# Mutational analysis of a minibinder against methylmalonyl-CoA epimerase

The target was methylmalonyl-CoA epimerase from the Terrabacteria group.

Target sequence: MEPLIRYPIFQHAWFVEDLEETCRCWHKAVGAGPFFIHRNHVTDTHTYRGEPFLTPLHYAFGYYGPTQVQFIQQRDHAPSIYRDMFGPGEEGFHHVAMLVPDAKVKAEAARFEAAGYPVVSDLWSHADVAYVDTRELIGCYLELHGDNDEIRGVFAPWIEAHETWDGQTEPLRFYGD

Starting binder sequence: MSSRQKLFRDVDAEITPEEDGVTLTVTGLVMPSPDAENPEEKTVVVYFDTEEDAEELIAYLQR

Computed backbone of the complex, before any changes:
């Protein structure tokens, strides 16, 4: 019997109320970082439950050992995969992500749907991405993230920064300042 | 629906000042599904901290 979840999990992600403060807390508490922060992230390929999704999201990405840690902040209350789980003032663990060969993301998403776990949101940003509501299966959402050379080029500087970092200097680093 | 093609065409947008930011009202044509023959007009309202951030999204959507 083949497991439903069958690709390596590479990311753990939290929905947070204060992105920068969360990054500082994680740096201090566990030595995670540096955190790379992208404010007002929007793509015009993003859907939520079949509708266009343009709500800006604030992301932070960093490493704790081999694990990518993501924080997501949404300033409004527009429907989203995050507001499926978290109301005003609420924070928490939101999803794990798998790296799936980019060409197989759509087929893998369909496999989860056939098993009774709906694809709630999808987008393209360097690779195909789909979010599956697996809360009844594993207690959180599951991100199917495409794997290709382009996205590995996005992650590589973050990995290198963590691996060469003194653990203290510039723990928060901002894109587009 | 995951697609490399952008969702919005013929974008019109309006920025409205707020006490601590702006709202952006985006209207454009969207294909309701990959197999649809005709687009539908959709309106989406989003919040930004600054007018400059909203203007950046407008430029992105109208490219």
């Amino acid at each position: 019997m083949e497991p439903l979840i069958r690709y390596p999990i590479f990311q753990h992600a939290w929905f947070v109320e204060d992105l920068e403060e969360t990054c500082r807390c994680w740096h201090k508490a566990v030595g995670a970082g540096p955190f790379f922060i992208h404010r007002n992230h929007v793509t015009d390929t993003h859907t939520y439950r079949g509708e266009p999704f343009l709500t800006p999201l604030h992301y932070a990405f960093g490493y704790y050992g081999p694990t990518q840690v993501q924080f997501i902040q949404q300033r409004d209350h527009a429907p989203s995969i995050y507001r499926d789980m978290f109301g005003p003032g609420e924070e928490g663990f939101h999803h794990v992500a798998m790296l799936v060969p980019d060409a197989k993301v759509k087929a893998e998403a369909a496999r989860f749907e056939a098993a009774g776990y709906p694809v709630v949101s999808d987008l393209w940003s360097h690779a195909d991405v789909a979010y599956v509501d697996t809360r009844e299966l594993i207690g959180c959402y599951l991100e199917l993230h495409g794997d290709n050379d382009e996205i590995r080029g996005v992650f590589a500087p973050w990995i290198e920064a963590h691996e060469t970092w003194d653990g203290q200097t510039e723990p928060l680093r901002f894109y587009g300042d | 629906m995951s697609s490399r093609q952008k969702l919005f065409r013929d974008v019109d947008a309006e920025i409205t000042p707020e006490e601590d930011g702006v709202t952006l009202t985006v209207t454009g044509l969207v294909m309701p599904s990959p197999d649809a023959e005709n687009p539908e007009e959709k309106t989406v309202v989003v919040y930004f901290d600054t007018e400059e951030d909203a203007e950046e999204l407008i430029a992105y959507l109208q490219r």

Computation, not experiment, underlay every structure and every effect on binding reported here.

(1) The Arg4Tyr mutation replaced a binder loop arginine that formed a salt bridge with target Asp102 and lay against target Trp124. Under this mutation, predicted affinity went down, and the starting design remained the parent sequence. The mutant could not be placed reliably on the target. Tyrosine lacks a positive charge, so the loss of the salt bridge may have been responsible in this background.

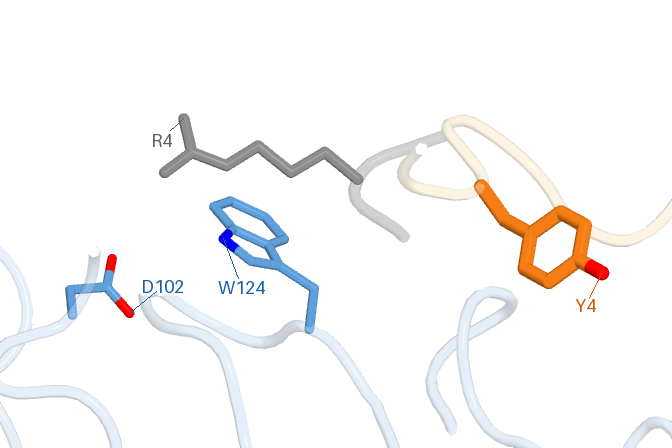
Arg4Tyr is superimposed on the parent pose, with the old side chain in gray, the new one in orange, and target Asp102 and Trp124 in blue. The close-ups each come from a single predicted structure, whose polar contacts are dashed; the discussion ignores those that don't recur across predictions.

(2) Asp49Trp altered a binder loop residue that formed a salt bridge with target Arg75. Benchmarked against the parent sequence, the mutant ranked lower for predicted binding and was discarded. Its binding mode was uncertain, but a bulky, neutral indole was probably a poor substitute for a carboxylate paired with arginine.

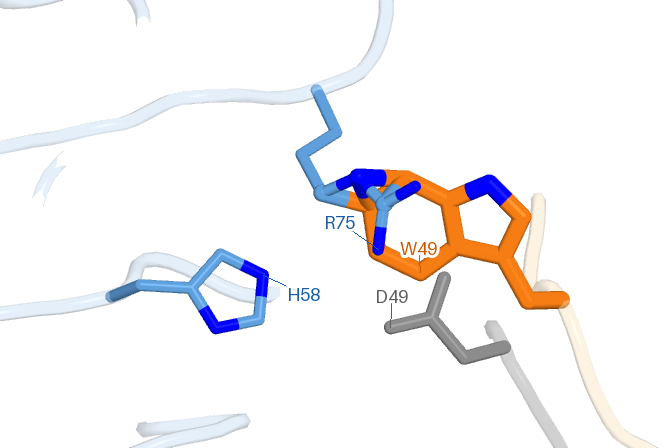
Asp49Trp is shown with target His58 and Arg75.

(3) Tyr60His changed a residue of the binder helix that rested on target Thr43 and Asp44 and hydrogen-bonded to the backbone and side chain of the latter. Modelled binding after this mutation was worse than that of the parent sequence, which was retained. No dependable arrangement of the complex emerged. The shorter histidine may have been unable to reach the partners of the tyrosine hydroxyl.

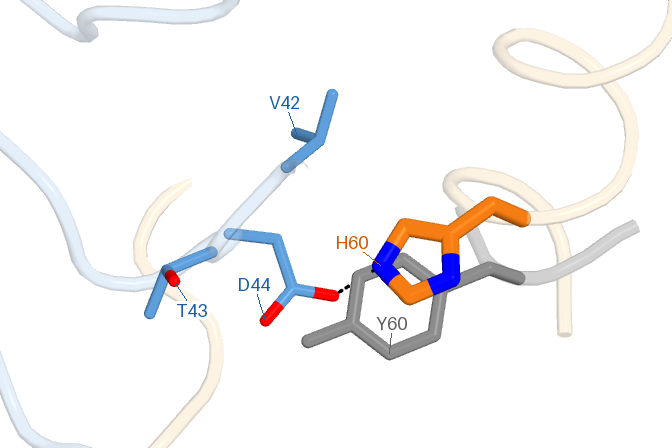
Tyr60His is shown with target Val42, Thr43 and Asp44.

(4) Leu57Lys+Leu61Phe replaced binder helix leucines that contacted target Val42 and Leu54, respectively. With both mutations in place, the binder was predicted to bind less well, and neither was kept. The model did not settle on a position for the binder. A charge beside a nonpolar valine or a larger ring in the space of a leucine could have disturbed the packing.

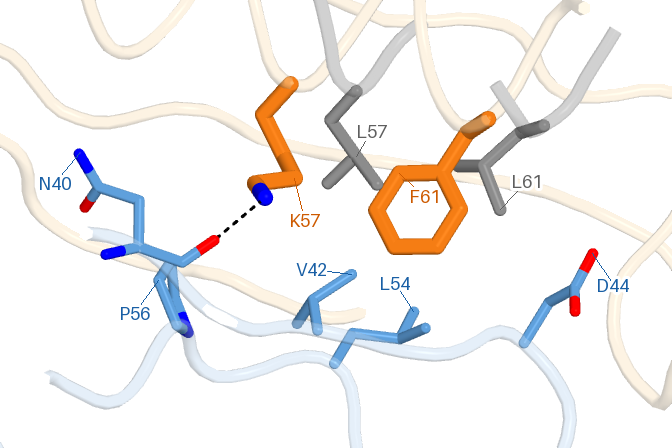
Leu57Lys+Leu61Phe is shown with target Asn40, Val42, Asp44, Leu54 and Pro56.

(5) Leu7Phe+Asp53Thr combined a loop mutation with a helix mutation. Binder Leu7 had lain along target residues Asp44 to Thr47 and Pro52, sharing a backbone hydrogen bond with target Asp44, while binder Asp53 had hydrogen-bonded to target Asn40. The mutant was expected to bind less tightly than the parent sequence and was set aside. Its contacts were unresolved. Loss of the bond to target Asn40 was a possible cause, although neither mutation was tested alone.

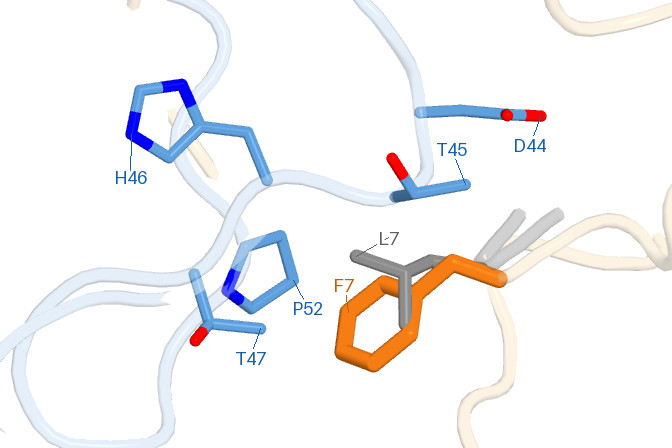
Leu7Phe is shown with target Asp44, Thr45, His46, Thr47 and Pro52.

(6) Ile15Leu+Phe48Ala changed binder Ile15, a first-strand residue without persistent target contact, and binder Phe48, which lay against target Pro56 from the third strand. Once the pair was introduced, the computed interaction weakened, so the parent sequence stood. Neither new residue engaged the target steadily, and binder Val30 lost contact with target Pro52. Removing the aromatic ring from target Pro56 seemed the likelier cause, though an effect of Ile15Leu on the fold could not be excluded.

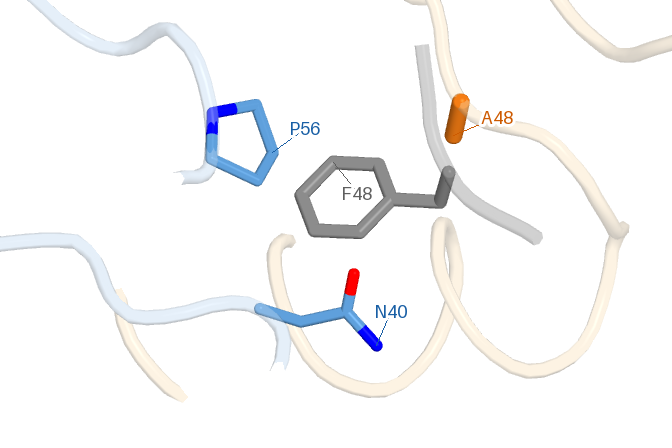
Phe48Ala is shown with target Asn40 and Pro56.

(7) Arg4Ile+Val44Thr replaced the binder arginine that met target Asp102 and Trp124, along with a third-strand valine that touched target Leu54. Under these mutations, predicted affinity fell sharply, and both were dropped. No reliable bound structure was obtained. Losing the salt bridge and placing a hydroxyl against a hydrophobic leucine may each have contributed.

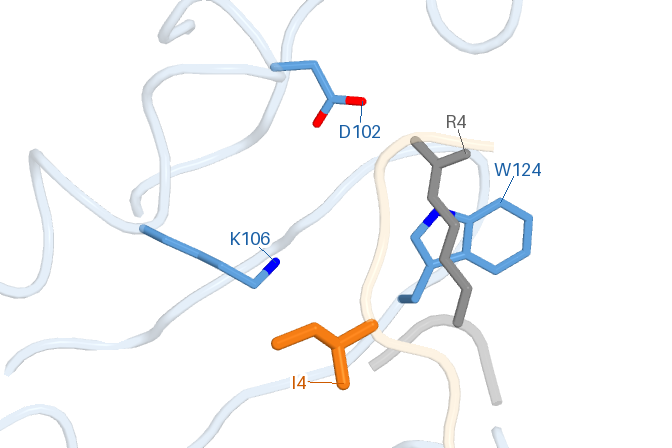
Arg4Ile is shown with target Asp102, Lys106 and Trp124.

(8) Val30Tyr enlarged a residue in the binder's second strand that contacted target Pro52. Compared with the parent sequence, the mutant ranked higher for predicted binding and became the new parent. Tyr30 kept that contact, while binder Lys6 and Leu7 lost their interactions with target Asp44, including the backbone hydrogen bond. Aromatic rings often stack well on proline, which may have outweighed those losses.

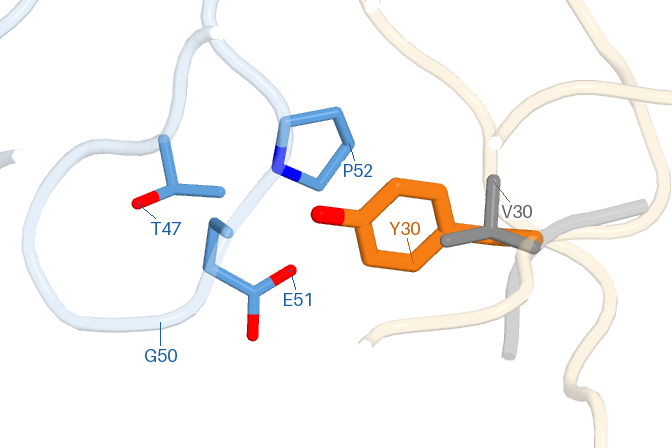
Val30Tyr is shown with target Thr47, Gly50, Glu51 and Pro52.

(9) Arg4Met replaced the binder loop arginine, which in this parent touched target Trp124 but no longer paired with target Asp102. Modelled binding was about on par with that of the parent sequence, and the mutation was not adopted. Met4 made no lasting target contact, suggesting that the arginine had contributed little without its salt bridge.

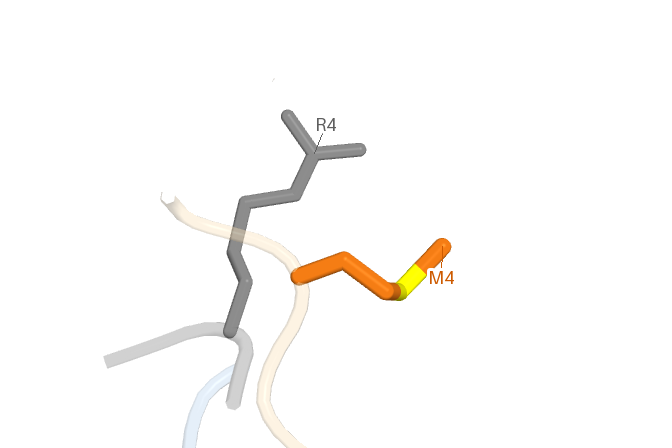
Arg4Met is shown with the parent binder laid onto the mutant pose and no target residue near enough to draw.

(10) Tyr47Trp exchanged an aromatic residue in the binder's third strand that lay against target Asp76. With tryptophan in place, the binder was predicted to bind better, and the mutation was carried forward. Trp47 contacted both target Arg75 and Asp76. The broader indole probably covered more of this loop and may have offered the arginine a cation–π interaction.

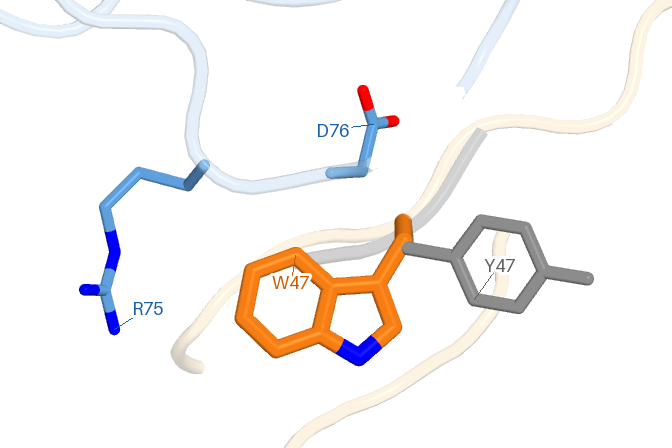
Tyr47Trp is shown with target Arg75 and Asp76.

(11) Tyr60Val replaced the binder helix tyrosine that contacted target Thr43 and Asp44 and hydrogen-bonded to the aspartate. Taken alone, this mutation was expected to make binding far less tight than in the parent sequence, and it was rejected. The binder's placement became uncertain. Together with Tyr60His, the result suggested that this site depended on both the reach of the ring and its terminal hydroxyl.

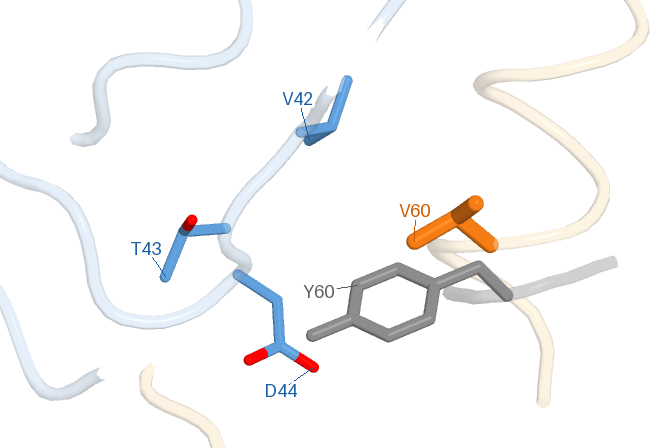
Tyr60Val is shown with target Val42, Thr43 and Asp44.

(12) Met31Ala+Gln62Arg altered a loop residue and a helix residue of the binder, neither in regular contact with the target. Once these mutations were introduced, the computed interaction strengthened, and both entered the parent sequence. The new residues also lacked steady contacts. Elsewhere, binder Leu7 gained a backbone hydrogen bond to target Asp44, while binder Met1 and Val26 lost contact with target Lys106 and Leu54, respectively. These shifts did not clearly explain the gain, which may have been indirect.

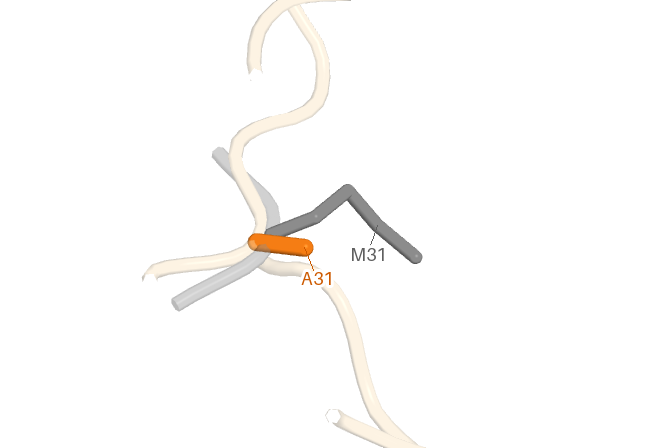
Met31Ala is shown with no target residue near enough to draw.

(13) Gln5Pro changed a binder loop residue that only grazed target Asp44. Under this mutation, predicted affinity held roughly steady, and the parent sequence kept its glutamine. Pro5 brushed target Asp44 and Thr45. Such a marginal position apparently tolerated the constrained backbone of proline without benefiting from it.

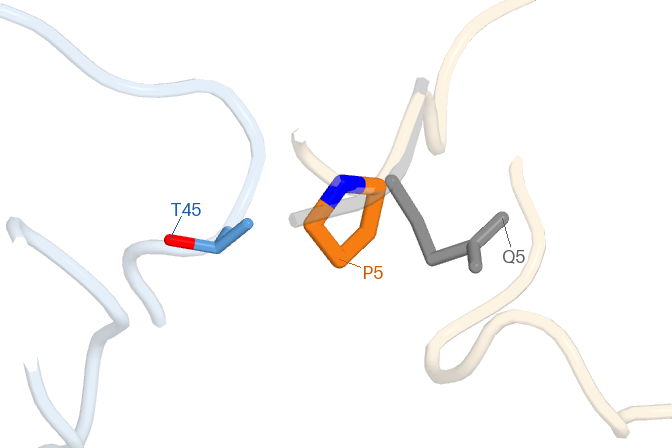
Gln5Pro is shown with target Thr45.

(14) Arg4Tyr+Val26Leu replaced the binder arginine resting on target Trp124 and a second-strand valine that then had no stable target contact. Benchmarked against the parent sequence, the mutant ranked far lower for predicted binding and was discarded. Tyr4 lay against target Thr45, Leu26 skimmed target Leu54, and binder Tyr30 gained contact with target Glu51. However, binder Leu7 lost its packing and hydrogen bond with target Asp44, and binder Phe8 left target Pro52. Displacement of the binder's N-terminal loop was a plausible cause, but could not be assigned to either mutation.

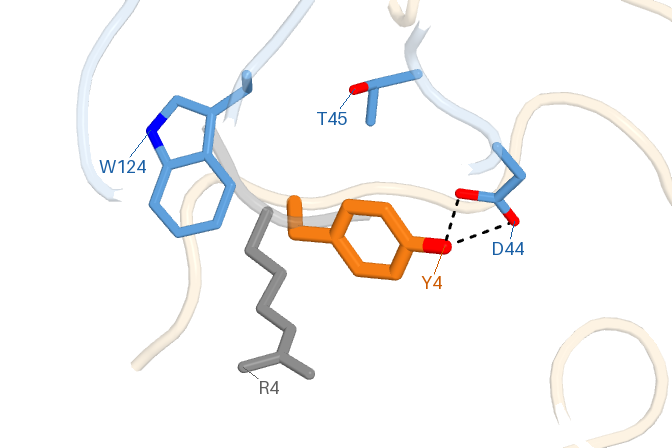
Arg4Tyr is shown with target Asp44, Thr45 and Trp124.

(15) Arg4Tyr+Glu52Ala replaced the same binder arginine beside target Trp124, together with a helix glutamate that had no persistent target contact. Modelled binding was worse than that of the parent sequence, which was retained. Neither Tyr4 nor Ala52 engaged the target steadily. Because Arg4Met had given up the tryptophan contact without evident cost, the contacts left this decline unexplained.

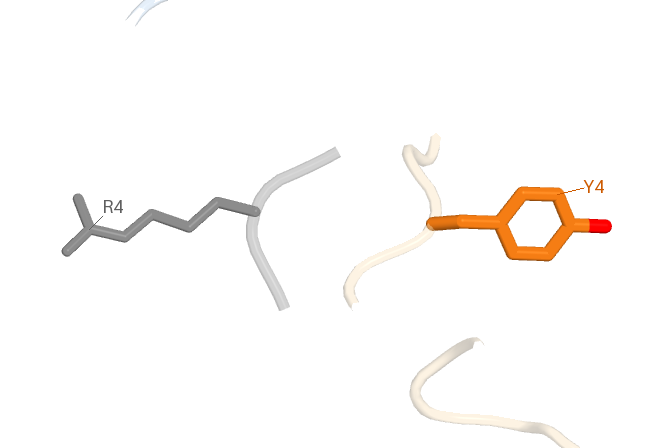
Arg4Tyr is shown with the parent binder laid onto the mutant pose and no target residue within drawing distance.

(16) Arg4Tyr+Leu7Phe changed the binder's N-terminal loop, where Arg4 touched target Trp124 and Leu7 lay against target Asp44 and Thr45, with a backbone hydrogen bond to the aspartate. With both mutations in place, the binder was predicted to bind better and became the parent sequence. Phe7 preserved the leucine's interactions, whereas Tyr4 made no steady contact. Binder Gln5 now met target Trp124, binder Phe8 gained a backbone hydrogen bond to target Asp44, and binder Val26 returned to target Leu54. The loop may therefore have seated more favorably. Both mutations had also appeared in poorer mutants, so their value probably depended on context.

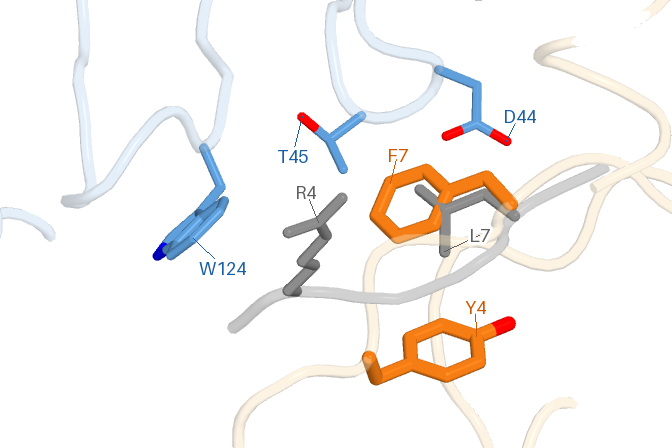
Arg4Tyr+Leu7Phe is shown with target Asp44, Thr45 and Trp124.

(17) Val26Arg+Leu57Phe replaced a strand valine and a helix leucine of the binder that contacted target Leu54 and Val42, respectively. The mutant was expected to bind far less tightly than the parent sequence and was not kept. No trustworthy model of its complex was obtained. A long, charged side chain beside target Leu54, crowding near target Val42, or both may have disrupted the hydrophobic patch.

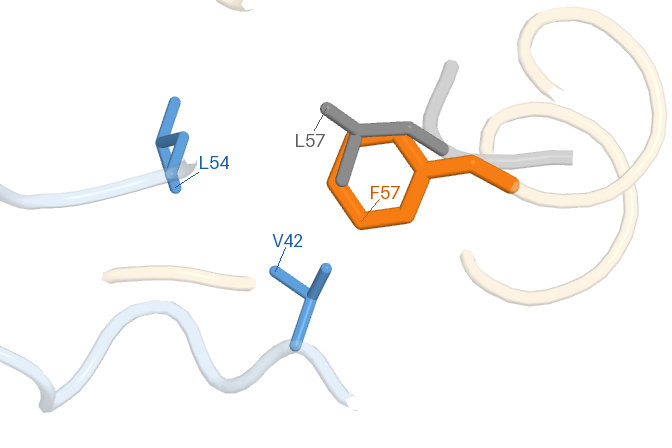
Leu57Phe is superimposed on the parent pose and shown with target Val42 and Leu54.

The best design was mutant 16, which carried Arg4Tyr+Leu7Phe+Val30Tyr+Met31Ala+Tyr47Trp+Gln62Arg. Its predicted binding was far better than that of the starting design, and its interface was modelled with confidence.

Final binder sequence: MSSYQKFFRDVDAEITPEEDGVTLTVTGLYAPSPDAENPEEKTVVVWFDTEEDAEELIAYLRR

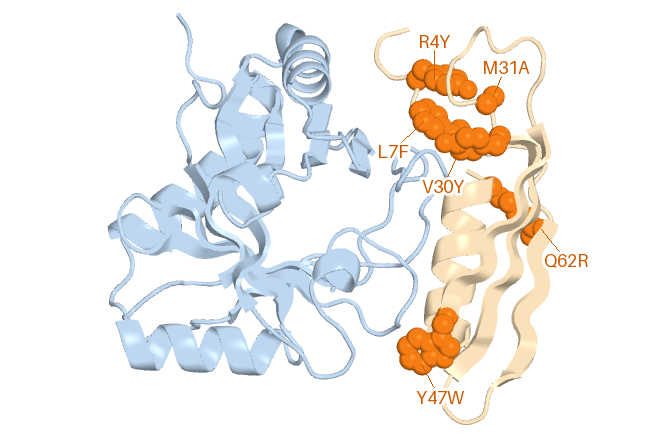
The final complex is shown with the target in pale blue, the binder in pale orange, and the side chains that differ from the start as orange spheres.

Overall, the predictions favored a nonpolar binder surface laid over the target's loops. Binder Phe8, Val26, Val44, Val46 and Leu61 gathered around target Leu54, while binder Leu57 covered target Val42 and binder Phe48 covered target Pro56. Larger aromatic side chains gave the only gains traceable to single mutations, with binder Tyr30 against target Pro52 and binder Trp47 against target Arg75 and Asp76.

The favored design also matched the surrounding polar groups. Target Asp44 was engaged by binder Tyr60, a salt bridge from binder Arg63, and backbone hydrogen bonds from binder Phe7 and Phe8. Binder Asp49 paired with target Arg75, binder Lys42 with target Glu51, and binder Asp53 with target Asn40.

The predictions disfavored shortening binder Tyr60 or replacing binder Asp49 with a bulky, neutral residue. Less directly, the double mutants argued against polar, charged or larger side chains facing target Leu54 and Val42, and against removing the ring of binder Phe48. Binder positions 4 and 7 showed no fixed preference and were best judged together with the rest of the sequence.